The target is a cupin type-2 domain-containing protein from Eumetazoa.

Target sequence: MSKEINLQKWDKLNDGVLNDENMAKKLLLMGYHCTKYVFSPGTDFPDHTHNMSKMDAITSGKFLISMYGQQVIMEPGDIVEVPKNTVHNAHVVGSDNVTLFDSYQ

Starting nanobody binder, numbered sequentially along its chain: EVQLLESGGGEVQPGGSLRLSCAASGFTFSSYVMHWYRQAPGKQREWVSTIIIGGSTFYAESVKGRFTISRDNAKNTLYLQMSSLRAEDTAVYYCARGGSIYSPEAVWGQGTLVTVKP

Predicted structure:
Amino acid sequence: MSKEINLQKWDKLNDGVLNDENMAKKLLLMGYHCTKYVFSPGTDFPDHTHNMSKMDAITSGKFLISMYGQQVIMEPGDIVEVPKNTVHNAHVVGSDNVTLFDSYQ
Amino acid sequence: EVQLLESGGGEVQPGGSLRLSCAASGFTFSSYVMHWYRQAPGKQREWVSTIIIGGSTFYAESVKGRFTISRDNAKNTLYLQMSSLRAEDTAVYYCARGGSIYSPEAVWGQGTLVTVKP
């Protein structure tokens, strides 16, 4: 049974201009409360899990997420769902810092 | 002490090929994500490629199809095979070890110069 990474793209018509404030507002409207982090290029987060489902969203940089044996490179405006107890890892690639919204219900 | 030592840089004609190596020591090489970055004079450091622990590889759009990242865990060595080289590939190329759970910041080598002559 294969699962797929659930990646949501920014929709300017419905979400407005892409910035930190509007990302936080969108996540709150989805029922998530977020904490903002900034990570430099080459920062890595090895395999781990969380006891709660979360949304990872970025407003800058490129964030490589691996889950289900699959990989996606998140771009600014992208939101990825990470279900509870799901093994994943992440890496800052690209030349810019990643601004990450780490969000839980 | 963590060390990353790049080698294999040099001068090459457009359309040519070059293989860079990065000799790693002072850590368990196979346990880390490895990256290549480059920096041309007067420009910001630019991501080139990443190889993750599971072996999957990722590339900047500007180098896809021309560059191949690989690693040999038995030799503690990271490689970048470059082909179809262009003048805009001229840069100092840096090897980087990704961070860990306790120290997320990358560790960088000193770099090796690649010059693609017109």

All structures and binding changes described here are computed predictions, unconfirmed by measurement.

Does I52L, in CDR2, make the nanobody a weaker binder of the target?

Result: Not weaker; it is predicted to be stronger. The binder's Ile52 rests against the target's Gln71, whereas Leu52 meets the target's Leu64 and His91. Leucine branches farther from the backbone, which may suit this strand surface better. This mutant becomes the working design.

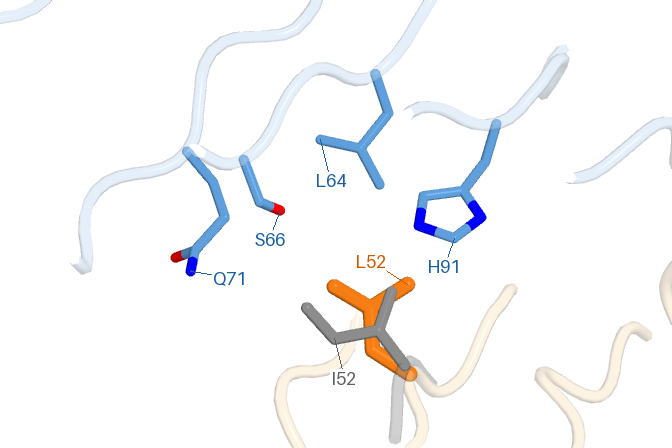
I52L is shown with the old side chain in gray, the new one in orange, and target residues Leu64, Ser66, Gln71 and His91 in blue. The close-ups each come from a single predicted structure, whose polar contacts are dashed; only those that persist from model to model count as bonds in the text.

In what direction, if any, does F58L in CDR2 move binding?

Result: Sharply downward, by prediction. The binder's Phe58 lies across the target's Leu64, Gln71 and Ile73, and with leucine no reliable binding pose emerges. The smaller side chain probably cannot cover this largely hydrophobic patch. Phe58 stays.

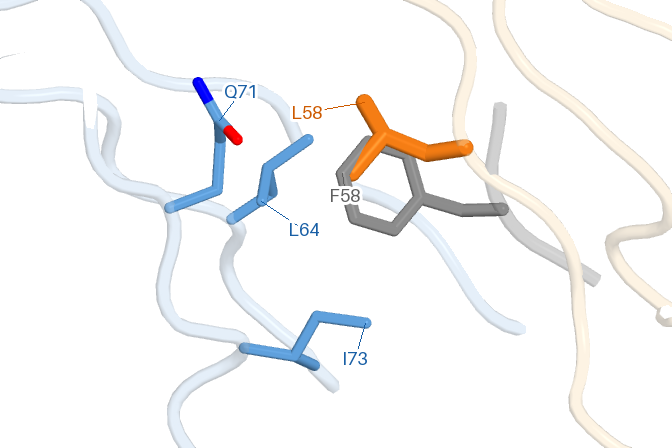
F58L is shown beside target residues Leu64, Gln71 and Ile73.

Would a mutant with H35S in CDR1 and I53R in CDR2 bind more weakly than the working design, or more strongly?

Result: More strongly, the prediction says. The binder's Ile53 has no steady partner, but Arg53 forms a salt bridge with the target's Asp44. The binder's His35 touches the target's Gly42 and hydrogen-bonds to Asp44, while Ser35 only grazes the target's His91. Binder residues Val33 and Leu52 also lose contact with the target's Asp44 and His91, respectively. The new charge pair plausibly outweighs these losses, though this mutant alone cannot apportion credit. Both mutations are carried forward.

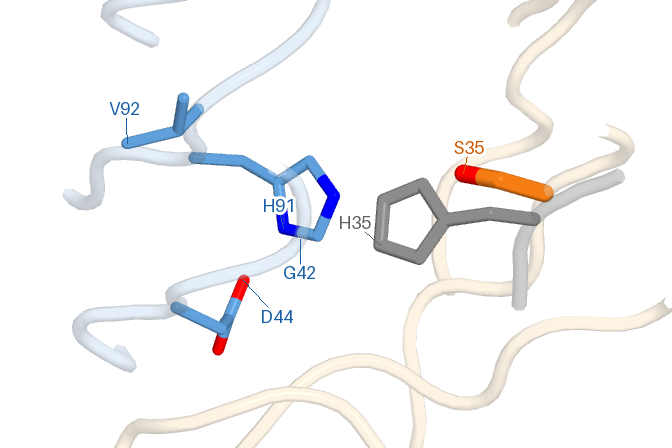
H35S is shown with target residues Gly42, Asp44, His91 and Val92.

Does pairing L52V in CDR2 with G98R in CDR3 improve binding, or is it a liability?

Result: It is a serious predicted liability. In the working design, Leu52 contacts the target's Leu64 and Gln71, and Gly98 skims the target's Gly42, Asp44 and His91. The mutant cannot be placed with confidence. Valine may be too short, arginine too bulky, or both. Neither is kept.

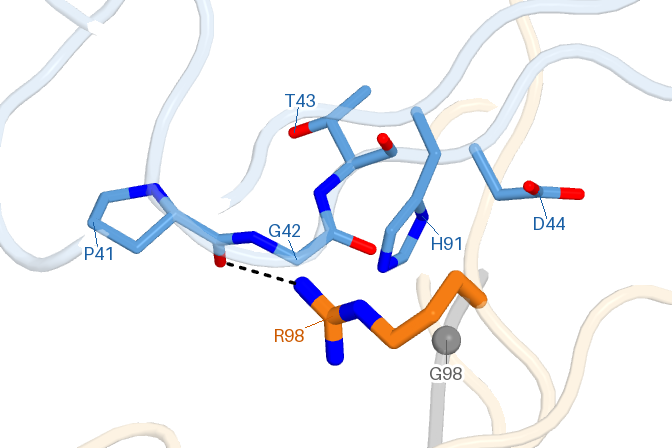
G98R is shown near target residues Gly42, Asp44 and His91.

Could you say whether R53T, in CDR2, is a favorable change for binding?

Result: No, it is computed to be highly unfavorable. Short, neutral threonine cannot reproduce the salt bridge from the binder's Arg53 to the target's Asp44, which may be why the modelled complex becomes uncertain. Arg53 remains.

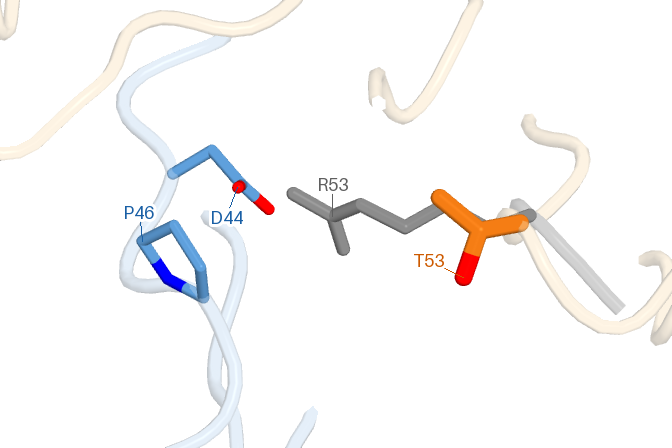
R53T is shown with target residues Asp44 and Pro46.

Does S35W, in CDR1, make this a weaker binder?

Result: Yes, a much weaker one in the prediction. The binder's Ser35 just brushes the target's His91, and tryptophan yields no dependable pose. Its large double ring probably crowds the interface. The working design keeps Ser35.

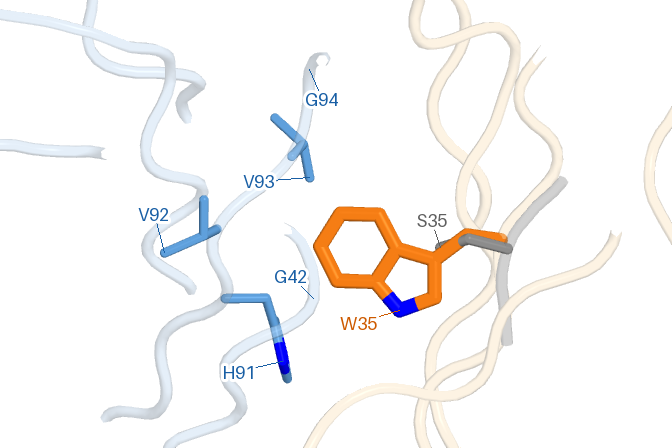
S35W is shown among target residues Gly42, His91, Val92, Val93 and Gly94.

Which way, if at all, does F58M in CDR2 shift binding?

Result: Predicted binding falls steeply. With methionine replacing the ring that covers the target's Leu64, Gln71 and Ile73, the binder has no convincing placement. Since leucine also fares badly, the patch seems to need a broad, flat shape as well as hydrophobicity. Phe58 is retained.

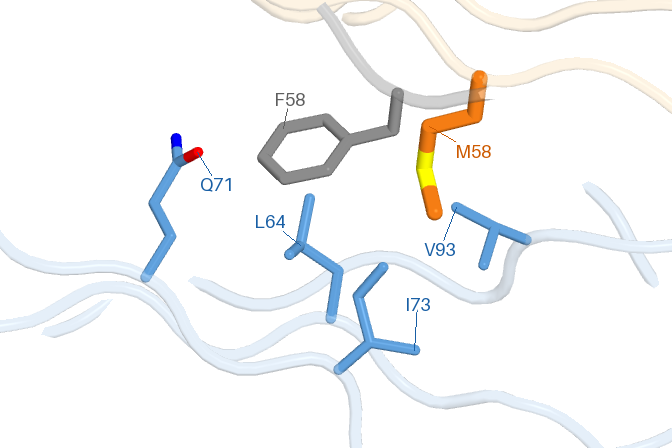
F58M is shown with target residues Leu64, Gln71, Ile73 and Val93.

Would the CDR2 mutant R53I bind more weakly than the working design, or more strongly?

Result: It is expected to bind far more weakly. Restoring the starting isoleucine removes the salt bridge to the target's Asp44 and leaves the pose in doubt. This separates the earlier pair of mutations: with Ser35 in the binder, Arg53 matters in its own right, probably through its charge and reach. Arginine stays.

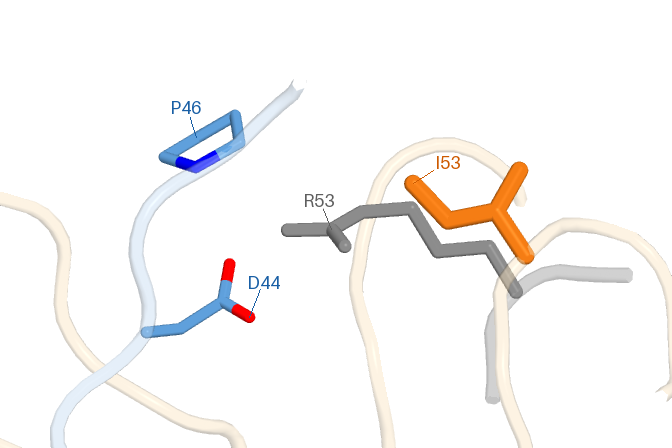
R53I is shown beside target residues Asp44 and Pro46.

Does S100D, in CDR3, help binding or hinder it?

Result: It helps predicted binding. Serine and aspartate at this binder position both make only glancing contact with the target's Asp44, so the contacts do not explain the gain. Asp100 joins the working design.

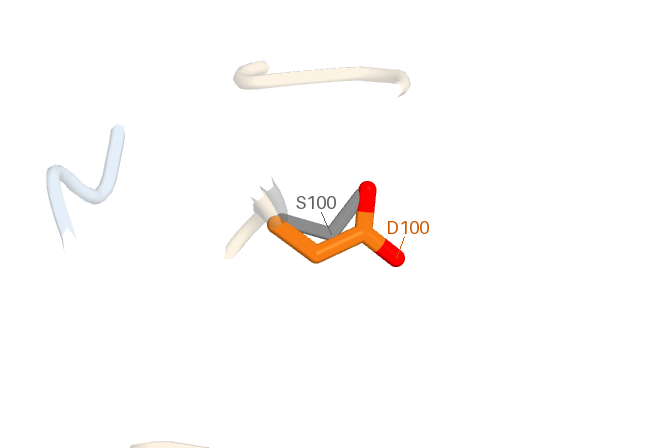
S100D is shown with no target residue close enough to be drawn.

Is G98T, in CDR3, a favorable change for binding the target?

Result: No, the prediction is strongly unfavorable. The binder's Gly98 sits just within reach of the target's Gly42, Asp44 and His91, and threonine gives no trustworthy complex. There may be too little room for a branched side chain, or the loop may need glycine's flexibility. Gly98 is kept.

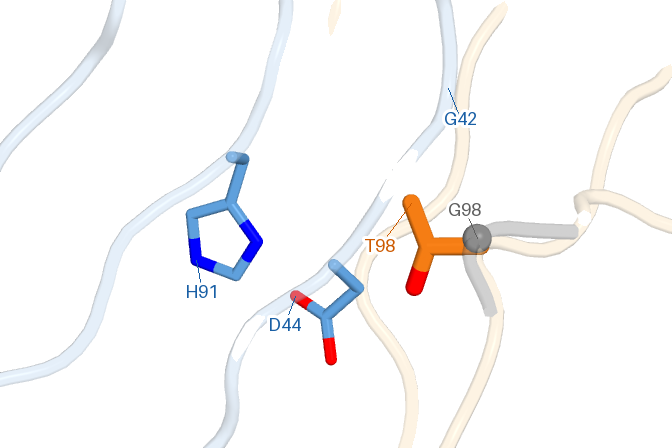
G98T is shown with target residues Gly42, Asp44 and His91.

Might A106H, in CDR3, weaken binding to the target?

Result: Yes, modelled binding is far weaker. The binder's Ala106 rests on the target's Gly42. His106 keeps that contact, touches the target's Pro41 and hydrogen-bonds to its backbone, while the binder's Pro104 gains a backbone hydrogen bond with the target's Thr43. However, binder residues Tyr37 and Leu52 lose their packing against the target's Pro41 and Gln71, respectively. The larger side chain may nudge the binder out of position, at a cost the new bonds do not repay. Ala106 remains.

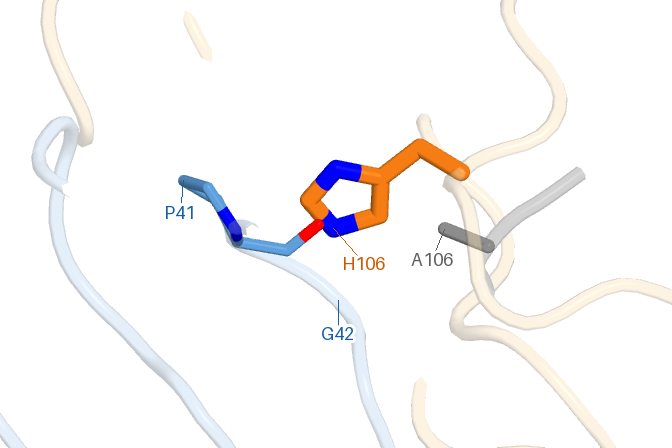
A106H is shown beside target residues Pro41 and Gly42.

In what direction, if any, does G99F in CDR3 move binding?

Result: Far downward, as computed. The binder's Gly99 makes a backbone-to-backbone hydrogen bond with the target's Gly42, and the mutant finds no reliable pose. Such a close approach of two main chains probably leaves no space for a ring. Gly99 stays.

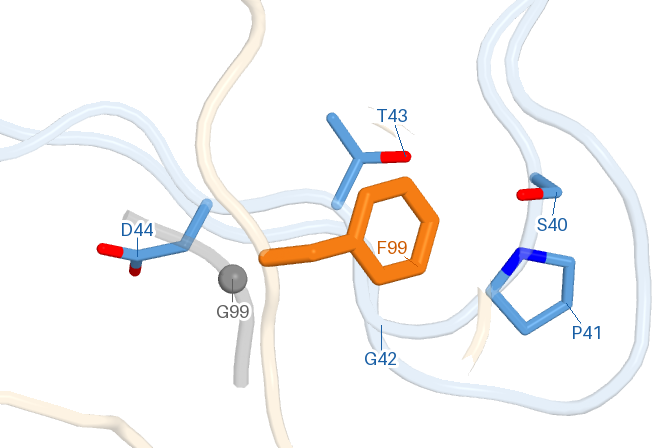
G99F is shown along the target stretch from Ser40 to Asp44.

Would S35M in CDR1 together with G98A in CDR3 give weaker binding than the working design, or stronger?

Result: Much weaker, according to the prediction. Light touches become fuller contacts: the binder's Met35 presses on the target's Gly42 and His91, and its Ala98 on the target's Asp44. The added bulk may amount to crowding, consistent with the other enlargements at these positions, but neither mutation can be blamed alone. Both are dropped.

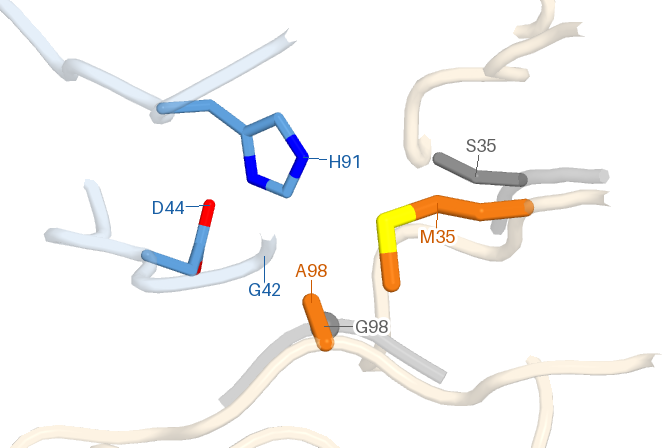
G98A and S35M are shown with target residues Gly42, Asp44 and His91.

Does combining V33I in CDR1 with F58Y in CDR2 improve binding, or is it a liability?

Result: It is predicted to be a major liability. The binder's Ile33 keeps valine's contact with the target's His91 and adds Asp44. Its Tyr58 still covers the target's Leu64 and Ile73, but hydrogen-bonds to Gln71 instead of lying against it. The backbone of the target's Gly42 gains a hydrogen bond from the binder's Tyr37 and loses the one with Gly99. Losing that backbone pairing may be the cost, though the two mutations' effects cannot be separated. Neither is carried forward.

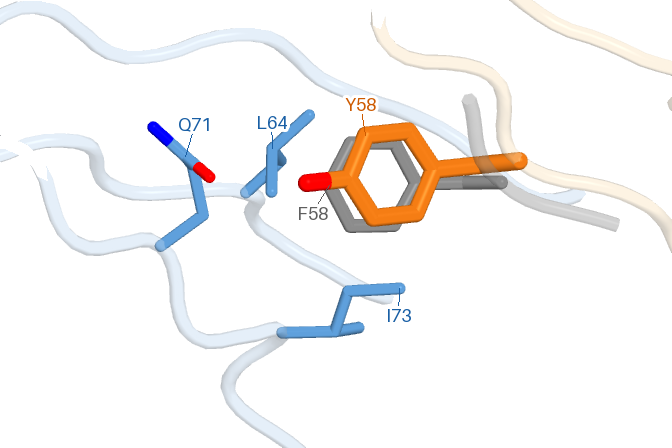
F58Y is shown with target residues Leu64, Gln71 and Ile73.

Could you say whether P104H, in CDR3, favors binding?

Result: Yes, it is predicted to be favorable. The binder's Pro104 shares a backbone-to-backbone hydrogen bond with the target's Asp44. His104 preserves it, adds a side-chain hydrogen bond to the same residue's backbone, and settles against the target's Phe45. Histidine's polar ring appears to serve for both bonding and packing. His104 enters the working design.

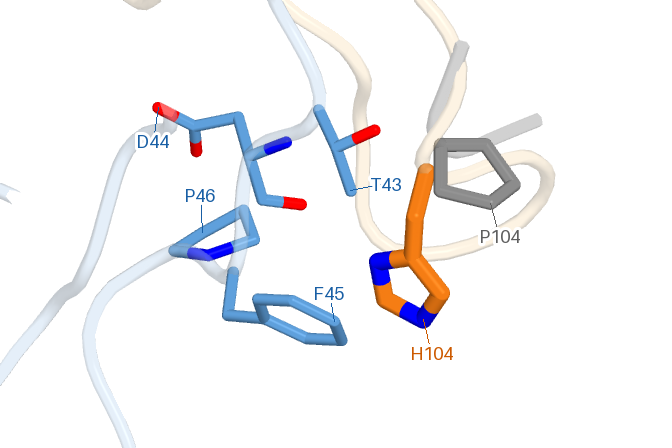
P104H is shown with target residues Thr43, Asp44, Phe45 and Pro46.

Does T50Q, in CDR2, make the nanobody a weaker binder?

Result: Yes, it is expected to be far weaker. The binder's Thr50 sits against the target's Val93, while glutamine leaves the complex poorly defined. A longer polar side chain probably fits badly against this hydrophobic residue. Thr50 is retained.

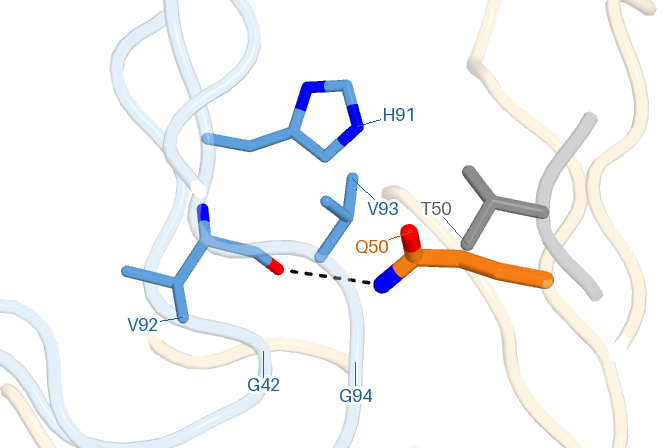
T50Q is shown among target residues Gly42, His91, Val92, Val93 and Gly94.

Which way, if at all, does H104F in CDR3 move binding?

Result: Downward, in the prediction. The binder's Phe104 keeps the backbone pairing with the target's Asp44 and the contact with Phe45, but cannot make histidine's side-chain hydrogen bond. That bond therefore seems to add something beyond ring packing. His104 stays.

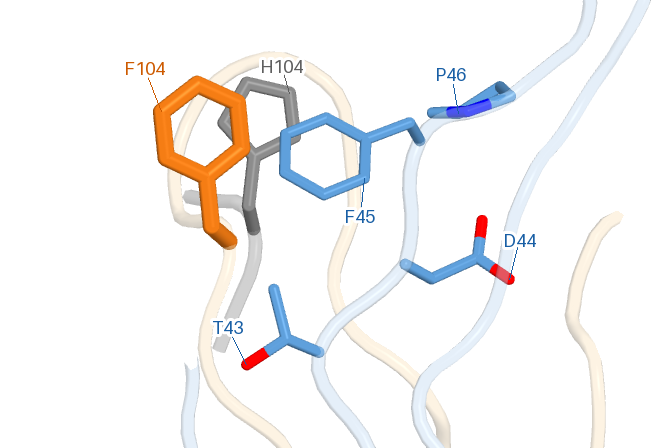
H104F is shown beside target residues Thr43, Asp44, Phe45 and Pro46.

The best design of the series carries H35S, I52L, I53R, S100D and P104H. It is predicted to bind far better than the starting nanobody, with a confidently modelled interface.

Final sequence: EVQLLESGGGEVQPGGSLRLSCAASGFTFSSYVMSWYRQAPGKQREWVSTILRGGSTFYAESVKGRFTISRDNAKNTLYLQMSSLRAEDTAVYYCARGGDIYSHEAVWGQGTLVTVKP

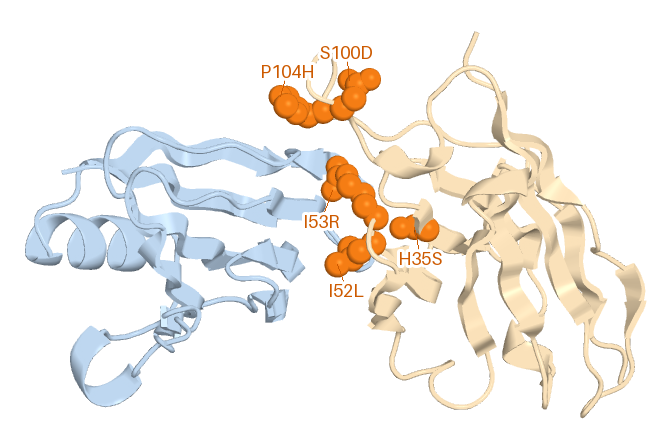
The whole final complex is shown with the target in pale blue, the binder in pale orange, and side chains that differ from the start as orange spheres.

The predictions favor a binder that combines hydrophobic packing on one part of this target with close polar contacts on another. Around the target's Leu64, Gln71 and Ile73, they prefer leucine at binder position 52 and phenylalanine at 58. The binder's compact Thr50 and framework Trp47 cover the target's Val93, and its Val33 meets the target's His91. Binder residues Gln44 and Trp47 also hydrogen-bond with the target's Ser95.

Along the target stretch from Pro41 to Pro46, the predictions favor a long, positive side chain at binder position 53 to pair with Asp44, glycine at 99 to bond with the Gly42 backbone, and histidine at 104 to engage both the Asp44 backbone and Phe45. The binder's Tyr37, Ile101 and Ala106 complete the packing there. Aspartate is preferred to serine at 100, for no evident structural reason.

The predictions argue against removing the binder's charge at 53, replacing the ring at 58 with an aliphatic chain, or enlarging the small residues at 35, 50, 98, 99 and 106, even where a larger side chain adds contacts.